The target is a bacterial DUF2829 domain-containing protein, and the sequence considered here may represent a single domain of it. Its binding site combines a largely hydrophobic set of strands, an adjoining helix and a long, tyrosine-rich loop, with several charged residues nearby. The structures and outcomes that follow are computed predictions, plausible but not confirmed by experiment.

Target sequence: MKFGEAVDLLNDGYKITRSGWNGKRMFLYLIKGSELAKGLKYGYGEYRGEPVFDNFIVMKTANNKIVPWLASQTDMLAEDWEIIK

Starting design, a minibinder of 66 residues: QPSPQAEMIRKINAAFQEFLRENGAAVWASVQAEAGEDDGVEADIKRILRKIAEFLDKYLKKKFGQ

Modelled complex:
Amino acid sequence: MKFGEAVDLLNDGYKITRSGWNGKRMFLYLIKGSELAKGLKYGYGEYRGEPVFDNFIVMKTANNKIVPWLASQTDMLAEDWEIIK
Amino acid sequence: QPSPQAEMIRKINAAFQEFLRENGAAVWASVQAEAGEDDGVEADIKRILRKIAEFLDKYLKKKFGQ
């Protein structure tokens, strides 16, 4: 699929990959800031209310890290995007 | 000048990105250990989010005080 469709699916909570990424080892996931905030408790000091997060796309890398993801031009122009489940 | 609330929101989002860079391997290892398989790609989205939240909560408490 094209990148635009892949972004729509990210927003719908799907994991996405590319055919060249071996879909079982690398994928993207959109973290919804509101869902992340529900999993946190507020602490002491300045941080007293419920935290507010932007939505954020992360990658599970081939070397088993979760990292921030930035689309390259090659990624945005790719047509081999696929859903994982 | 930005409000104290707007500045705190900015700090929290910057801290989240820094947290991922520093702790992403540990978070993923915890996801895999809980799954009991080498199913990293097939890990449940809810499990991934829960583990991120668990590690991030500890990180934010340390960074911004108790």

The binder lays two helices across the site. On the first, M8, I9, I12 and N13 meet the target's long loop, while F16, L20 and W28 lie over its strands. The second runs from V41, beside target K15, to D57, beside target L40. Each round compares a variant with the working design, the highest-ranked sequence up to that point.

## Round 1: I48L

I48L, in the binder's second helix, is predicted to be advantageous and is carried forward. Isoleucine rests against target F27, whereas leucine reaches target I66, and the neighbouring binder residue L49 moves from target E35 and L36 to I31. Since the two side chains are the same size, the benefit probably comes from shape.

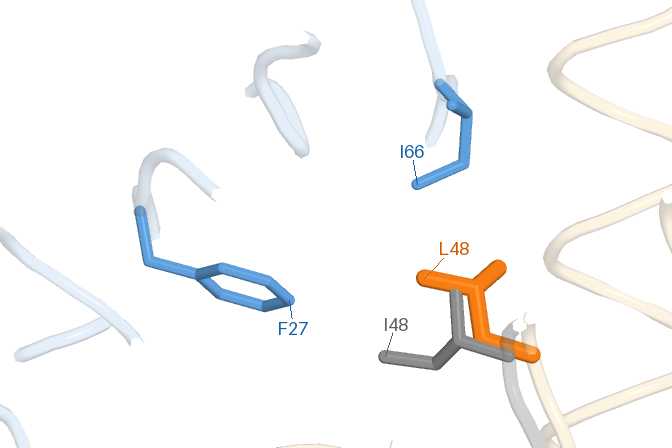
I48L, with the old side chain in gray, the new one in orange and target F27 and I66 in blue. Dashes in these pictures mark polar contacts in a single prediction; the text follows the consensus of the predictions, so the two can differ.

## Round 2: R21D+L60I

R21D+L60I is predicted to be severely damaging, and no reliable binding arrangement emerges. In the working design, R21 on the first helix contacts target P68, while L60 on the second only grazes target L40 and F53. Shortening residue 21 and reversing its charge may be responsible, but so may the introduction of a β-branched residue into the helix at 60.

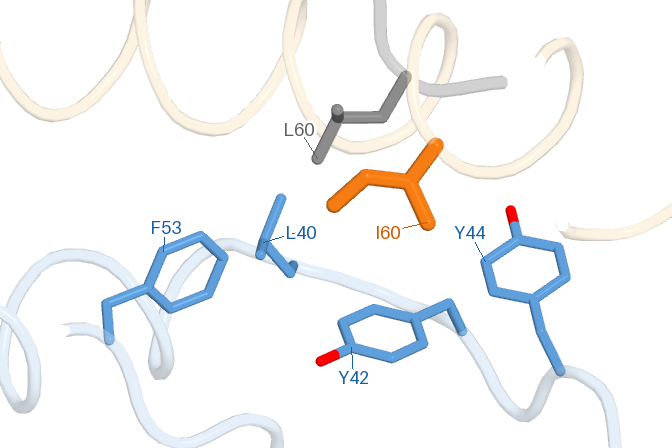
L60I beside target L40, Y42, Y44 and F53.

## Round 3: L20K+E42K

For L20K+E42K the prediction is again heavily damaging, with the binder's placement left uncertain. Binder L20 sits against target F56 and P68, whereas E42 makes no lasting contact. A charge forced onto that hydrophobic patch is the likelier cause, although the mutations are not tested separately.

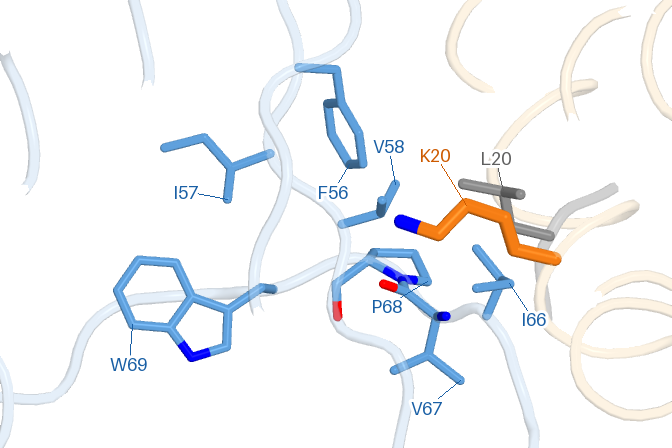
L20K overlaid on the working design's pose, near target F56, V58, I66, V67 and P68.

## Round 4: Q17P+A53K

The pair Q17P+A53K is predicted to be advantageous, and both mutations enter the working design. Proline keeps the glutamine's contact with target F56 and adds P68. On the second helix, alanine meets only target G39, while lysine lies along target L36 and hydrogen-bonds to the backbone of E35 and K38.

Lysine plausibly suits the free carbonyl groups at the end of the target's helix, though either mutation could supply the gain. Elsewhere, binder L20 exchanges target F56 for V67, and binder V41 loses its backbone hydrogen bond to target K15.

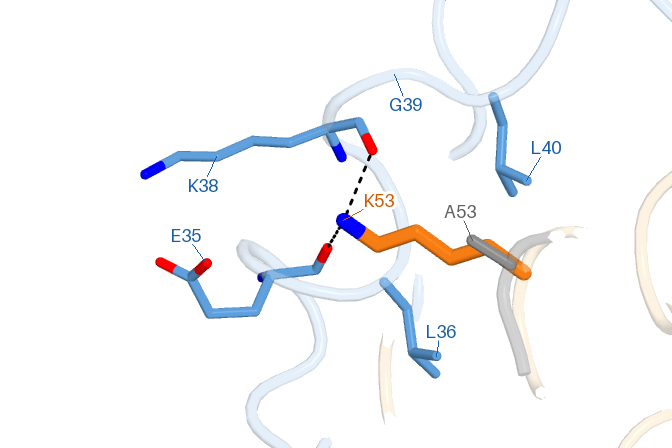
A53K with target E35, L36, K38, G39 and L40.

## Round 5: E42Q

E42Q is predicted to be tolerated, with no appreciable change, and is not retained. Neither side chain engages the target steadily, which probably explains why the charge is dispensable. Binder P17 loses contact with target F56 at no evident cost.

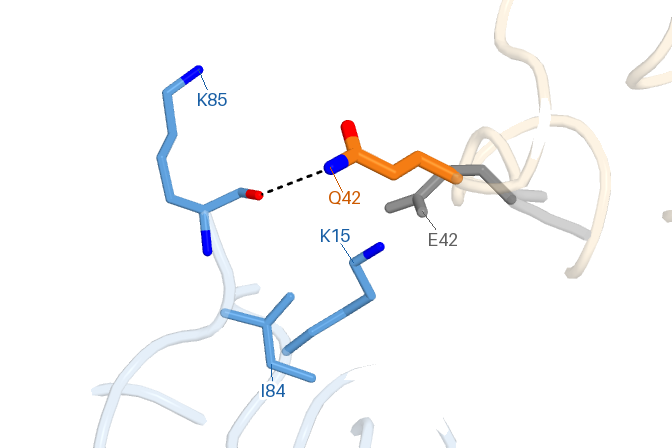
E42Q shown with target K15, I84 and K85.

## Round 6: L20F+D57K

Combining L20F+D57K is predicted to be strongly damaging. Phenylalanine adds target F56, V58 and I66 to leucine's contacts with V67 and P68. Lysine at binder position 57 stays against target L40 but lacks the aspartate's hydrogen bond to target Y44.

The binder also shifts, and its I9 and N13 lose their interactions with target V52. The bulky ring may displace the first helix, or the lost hydrogen bond at 57 may matter more. In either case, extra local contacts do not guarantee a better design.

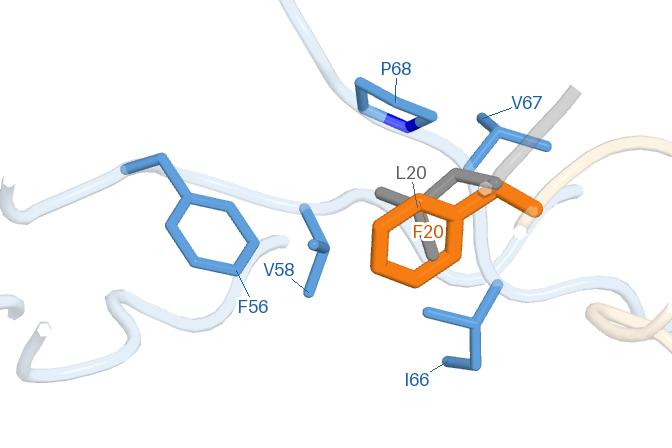
L20F among target F56, V58, I66, V67 and P68.

## Round 7: Q5N

Near the start of the first helix, Q5N is predicted to be neutral, so the working design stands. Asparagine preserves the contact with target Y47 and adds a hydrogen bond to the backbone of target R48. At the edge of the interface, such a bond may do little more than replace one with water.

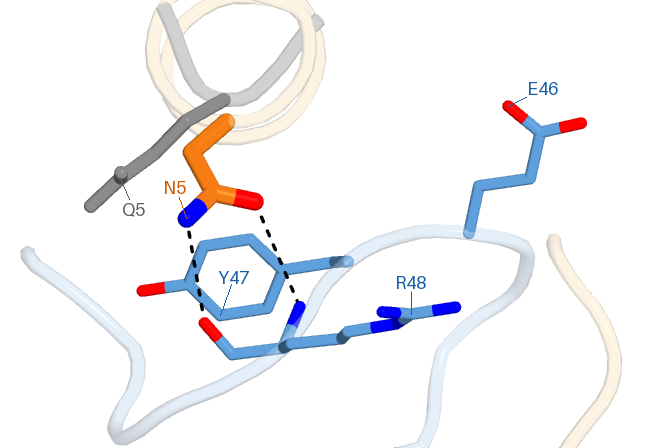
Q5N next to target E46, Y47 and R48.

## Round 8: I12V+E42I

I12V+E42I is predicted to be tolerated without benefit, and neither mutation is kept. Valine retains the isoleucine's contact with target F53 and also touches Y42, while binder L60 loses target Y44. Binder position 42 again has no steady partner, and position 12 appears to accept a slightly smaller hydrophobic residue.

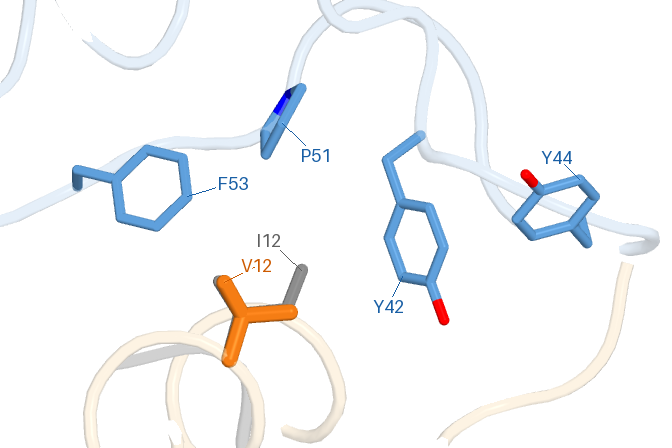
I12V with target Y42, Y44, P51 and F53.

## Round 9: L48Y+L56E

A severely damaging effect is predicted for L48Y+L56E, which cannot be placed on the target with confidence. The two leucines ordinarily meet target I66 and F53, respectively. Tyrosine may crowd the first contact and glutamate may bury a charge at the second, and either could be sufficient.

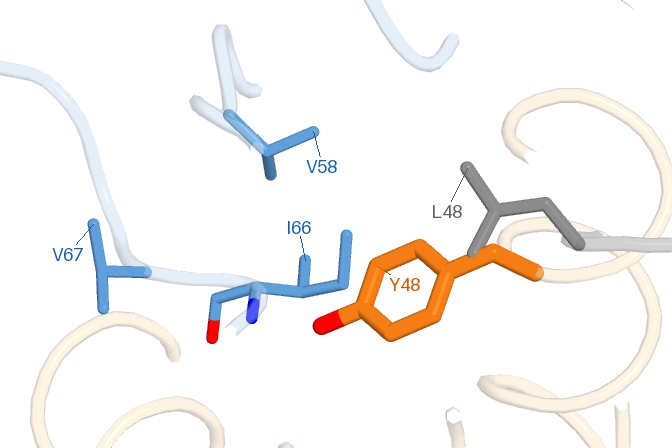
L48Y superimposed on the working design's pose, with target V58, I66 and V67.

## Round 10: D44E

D44E is predicted to be advantageous and joins the working design. Aspartate at this point in the second helix has no stable contact, but glutamate forms a salt bridge with target K15. The charge is unchanged, so the additional methylene group probably provides the necessary reach.

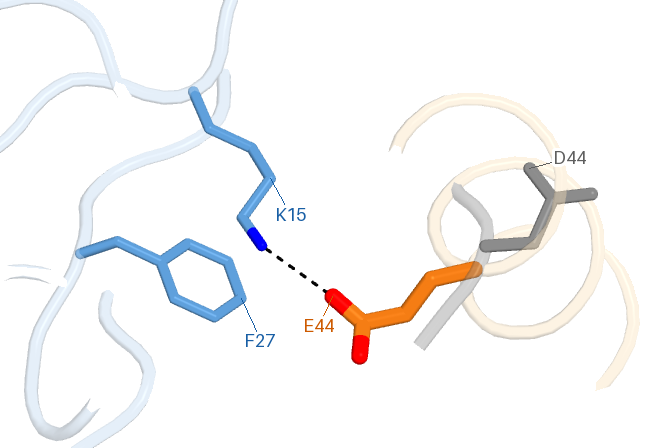
D44E beside target K15 and F27.

## Round 11: F16M+I45D

F16M+I45D is predicted to be highly damaging. Methionine keeps the phenylalanine's contact with target F56 but loses L36, and aspartate keeps the isoleucine's contact with target Y29 but loses K15. The binder shifts, separating its M8 from target Y47 and its P17 from target P68. Reduced hydrophobic coverage at either mutated position could account for the result.

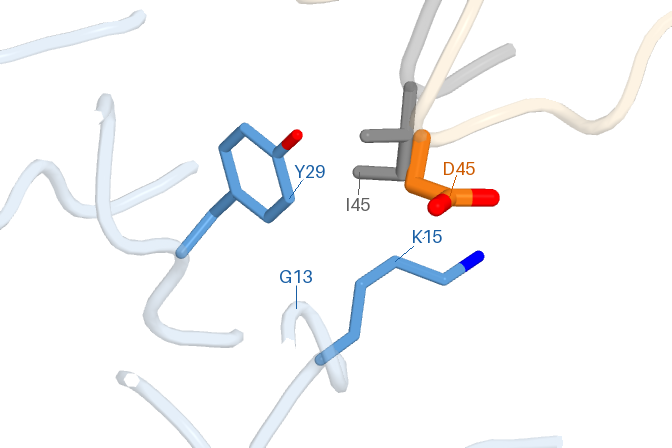
I45D near target G13, K15 and Y29.

## Round 12: I45R+K61R

Together, I45R+K61R are predicted to be advantageous, and both are adopted. Where isoleucine touches target K15 and Y29, R45 lies against G13 and Y29 and forms a salt bridge with target E35. K61 only brushes target Y42, whereas R61 rests on target Y44. Binder E44 and the backbone of V41 also gain hydrogen bonds to target Y29.

The nearby target glutamate could explain why arginine fares better than aspartate at position 45, although both are tested alongside a second mutation.

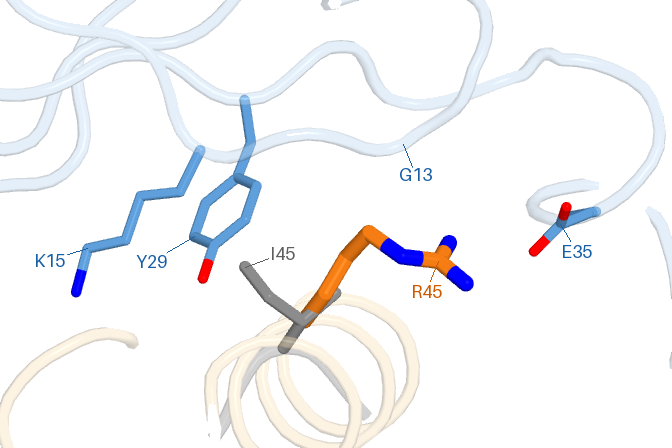
I45R with target G13, K15, Y29 and E35.

## Round 13: V41M+Q66Y

V41M+Q66Y is predicted to be tolerated, leaving the ranking and the working design unchanged. Methionine maintains the valine's interactions with target K15 and Y29 and exchanges K85 for Y14. At the binder's C terminus, tyrosine settles against target Y42 and G43, where glutamine only skims the loop. These peripheral contacts may be too exposed or mobile to contribute much.

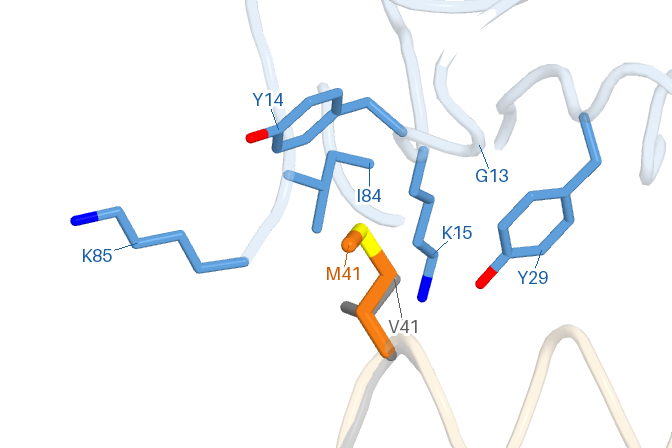
V41M among target Y14, K15, Y29, I84 and K85.

## Round 14: P17A+L48K

The variant P17A+L48K is predicted to be very damaging and has no well-defined bound position. In the working design, P17 contacts target P68, and L48 contacts target Y29 and I66. Alanine is normally comfortable in a helix, so suspicion falls mainly on the charge introduced at the hydrophobic position 48.

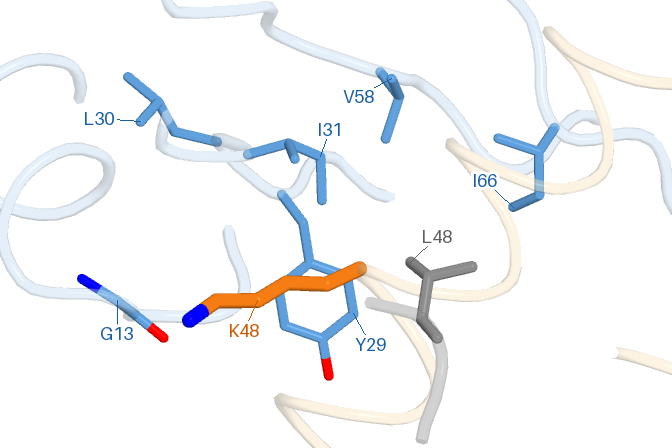
L48K laid onto the working design's pose, near target Y29, I31, V58 and I66.

## Round 15: F16R+L20N

On the first helix, F16R+L20N is predicted to be severely damaging, again without a dependable model of the complex. Binder F16 normally covers target L36 and F56, and L20 covers target V58, I66, V67 and P68. Charged and polar replacements would probably shed water on this surface without finding compensating partners.

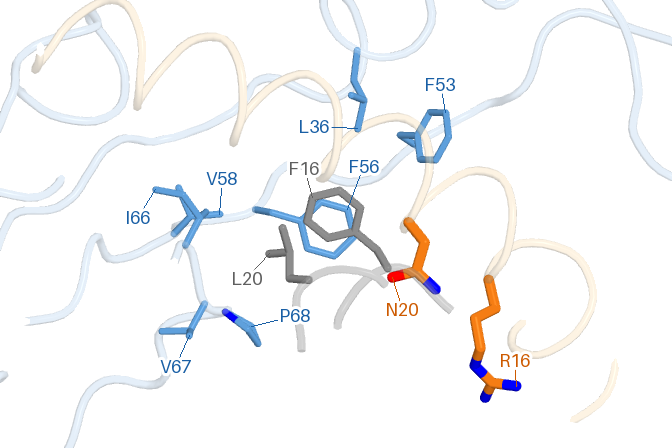
F16R+L20N overlaid on the working design's pose, with target L36, F56, V58, I66, V67 and P68.

## Round 16: I9V+L48P

I9V+L48P is predicted to be damaging by a wide margin. Valine preserves the contact with target V52, but proline keeps only Y29 of the leucine's partners and loses target I66. Binder F16 also leaves target L36, and V41 loses its backbone hydrogen bond to target Y29. Proline may distort the second helix here, even though the first accommodates one at position 17.

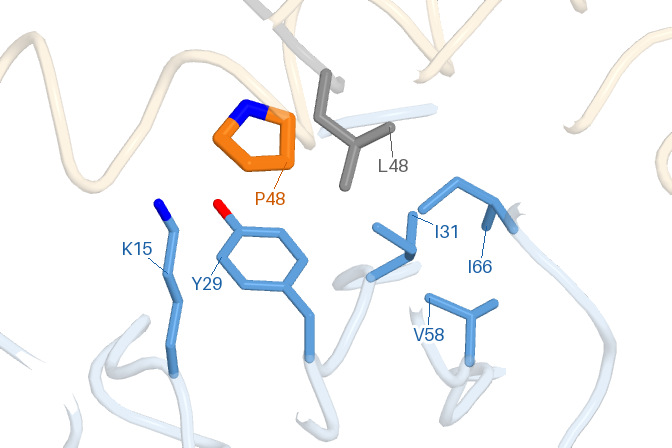
L48P with target K15, Y29, I31, V58 and I66.

## Round 17: M8F

M8F is predicted to be neutral and is not carried forward. Methionine contacts target Y47, while phenylalanine also reaches Y42, Y44 and P51, and binder E7 and K11 gain contact with target Y44. The contacts do not explain why this broader interface brings no advantage.

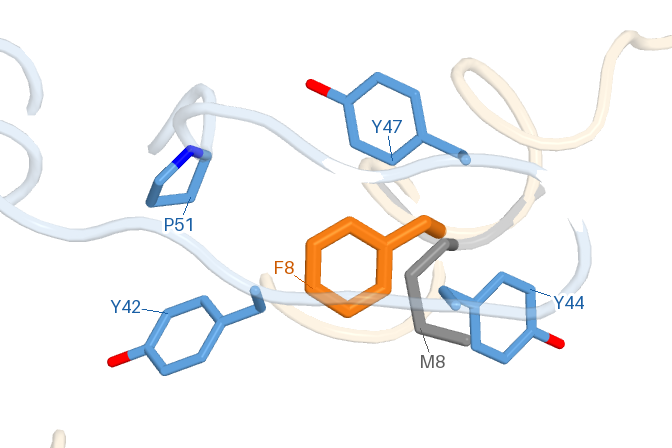
M8F among target Y42, Y44, Y47 and P51.

## Round 18: E44V

E44V is predicted to be damaging, so glutamate stays. Valine makes only glancing contact with target K15 and forms neither the salt bridge to it nor the hydrogen bond to target Y29. Binder V41 loses its hold on Y29 as well. Taken with D44E, this suggests that position 44 benefits from length and negative charge together.

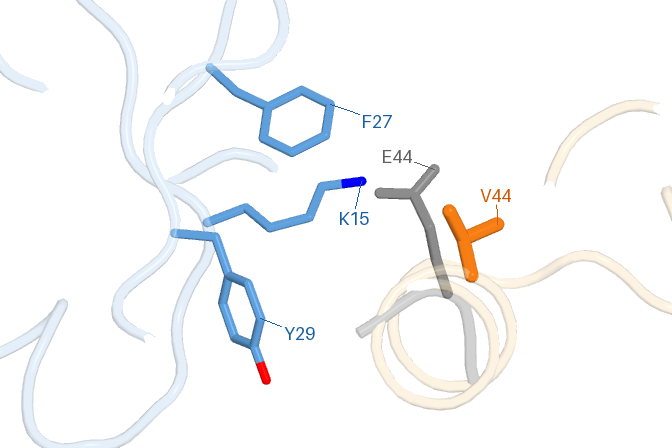
E44V beside target K15, F27 and Y29.

## The final design and the target's preferences

The best design of the series is that of round 12, which carries Q17P+D44E+I45R+I48L+A53K+K61R. It ranks far above the starting design, and its interface is predicted with confidence.

Final sequence: QPSPQAEMIRKINAAFPEFLRENGAAVWASVQAEAGEDDGVEAERKRLLRKIKEFLDKYLRKKFGQ

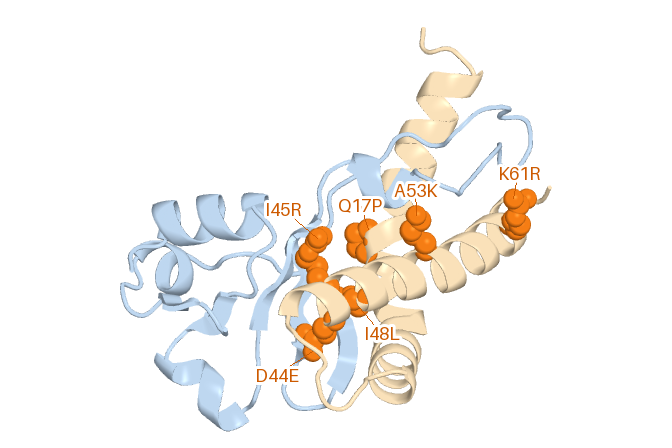
The final complex, with the target in pale blue, the binder in pale orange and the side chains that differ from the start as orange spheres.

The predictions favor a hydrophobic centre, with binder F16 against target L36 and F56, L20 against target V58 and I66 to P68, L48 against target Y29 and I66, and L56 against target L36 and F53. Leucine is preferred to isoleucine at 48. Binder W28 and I52 extend this surface, and N13 and G24 hydrogen-bond to the target's backbone, although these four positions are never varied.

Around the centre, the favored side chains are long and charged. The clearest case is binder E44, paired with target K15. Support for R45 near target E35, K53 at the end of the target's helix and R61 on target Y44 comes only from paired mutations, as does that for the small, nonpolar P17 on target P68. Binder positions 5, 8, 12, 41 and 66 accept the replacements tried without gain, and 42 accepts glutamine or isoleucine.

Variants that place polar or charged residues in the centre, larger rings at 20 or 48, or proline at 48 all rank far lower, though each carries two mutations. The predictions therefore favor avoiding such changes, preserving the size and nonpolar character of the central side chains, and placing complementary charges at the rim.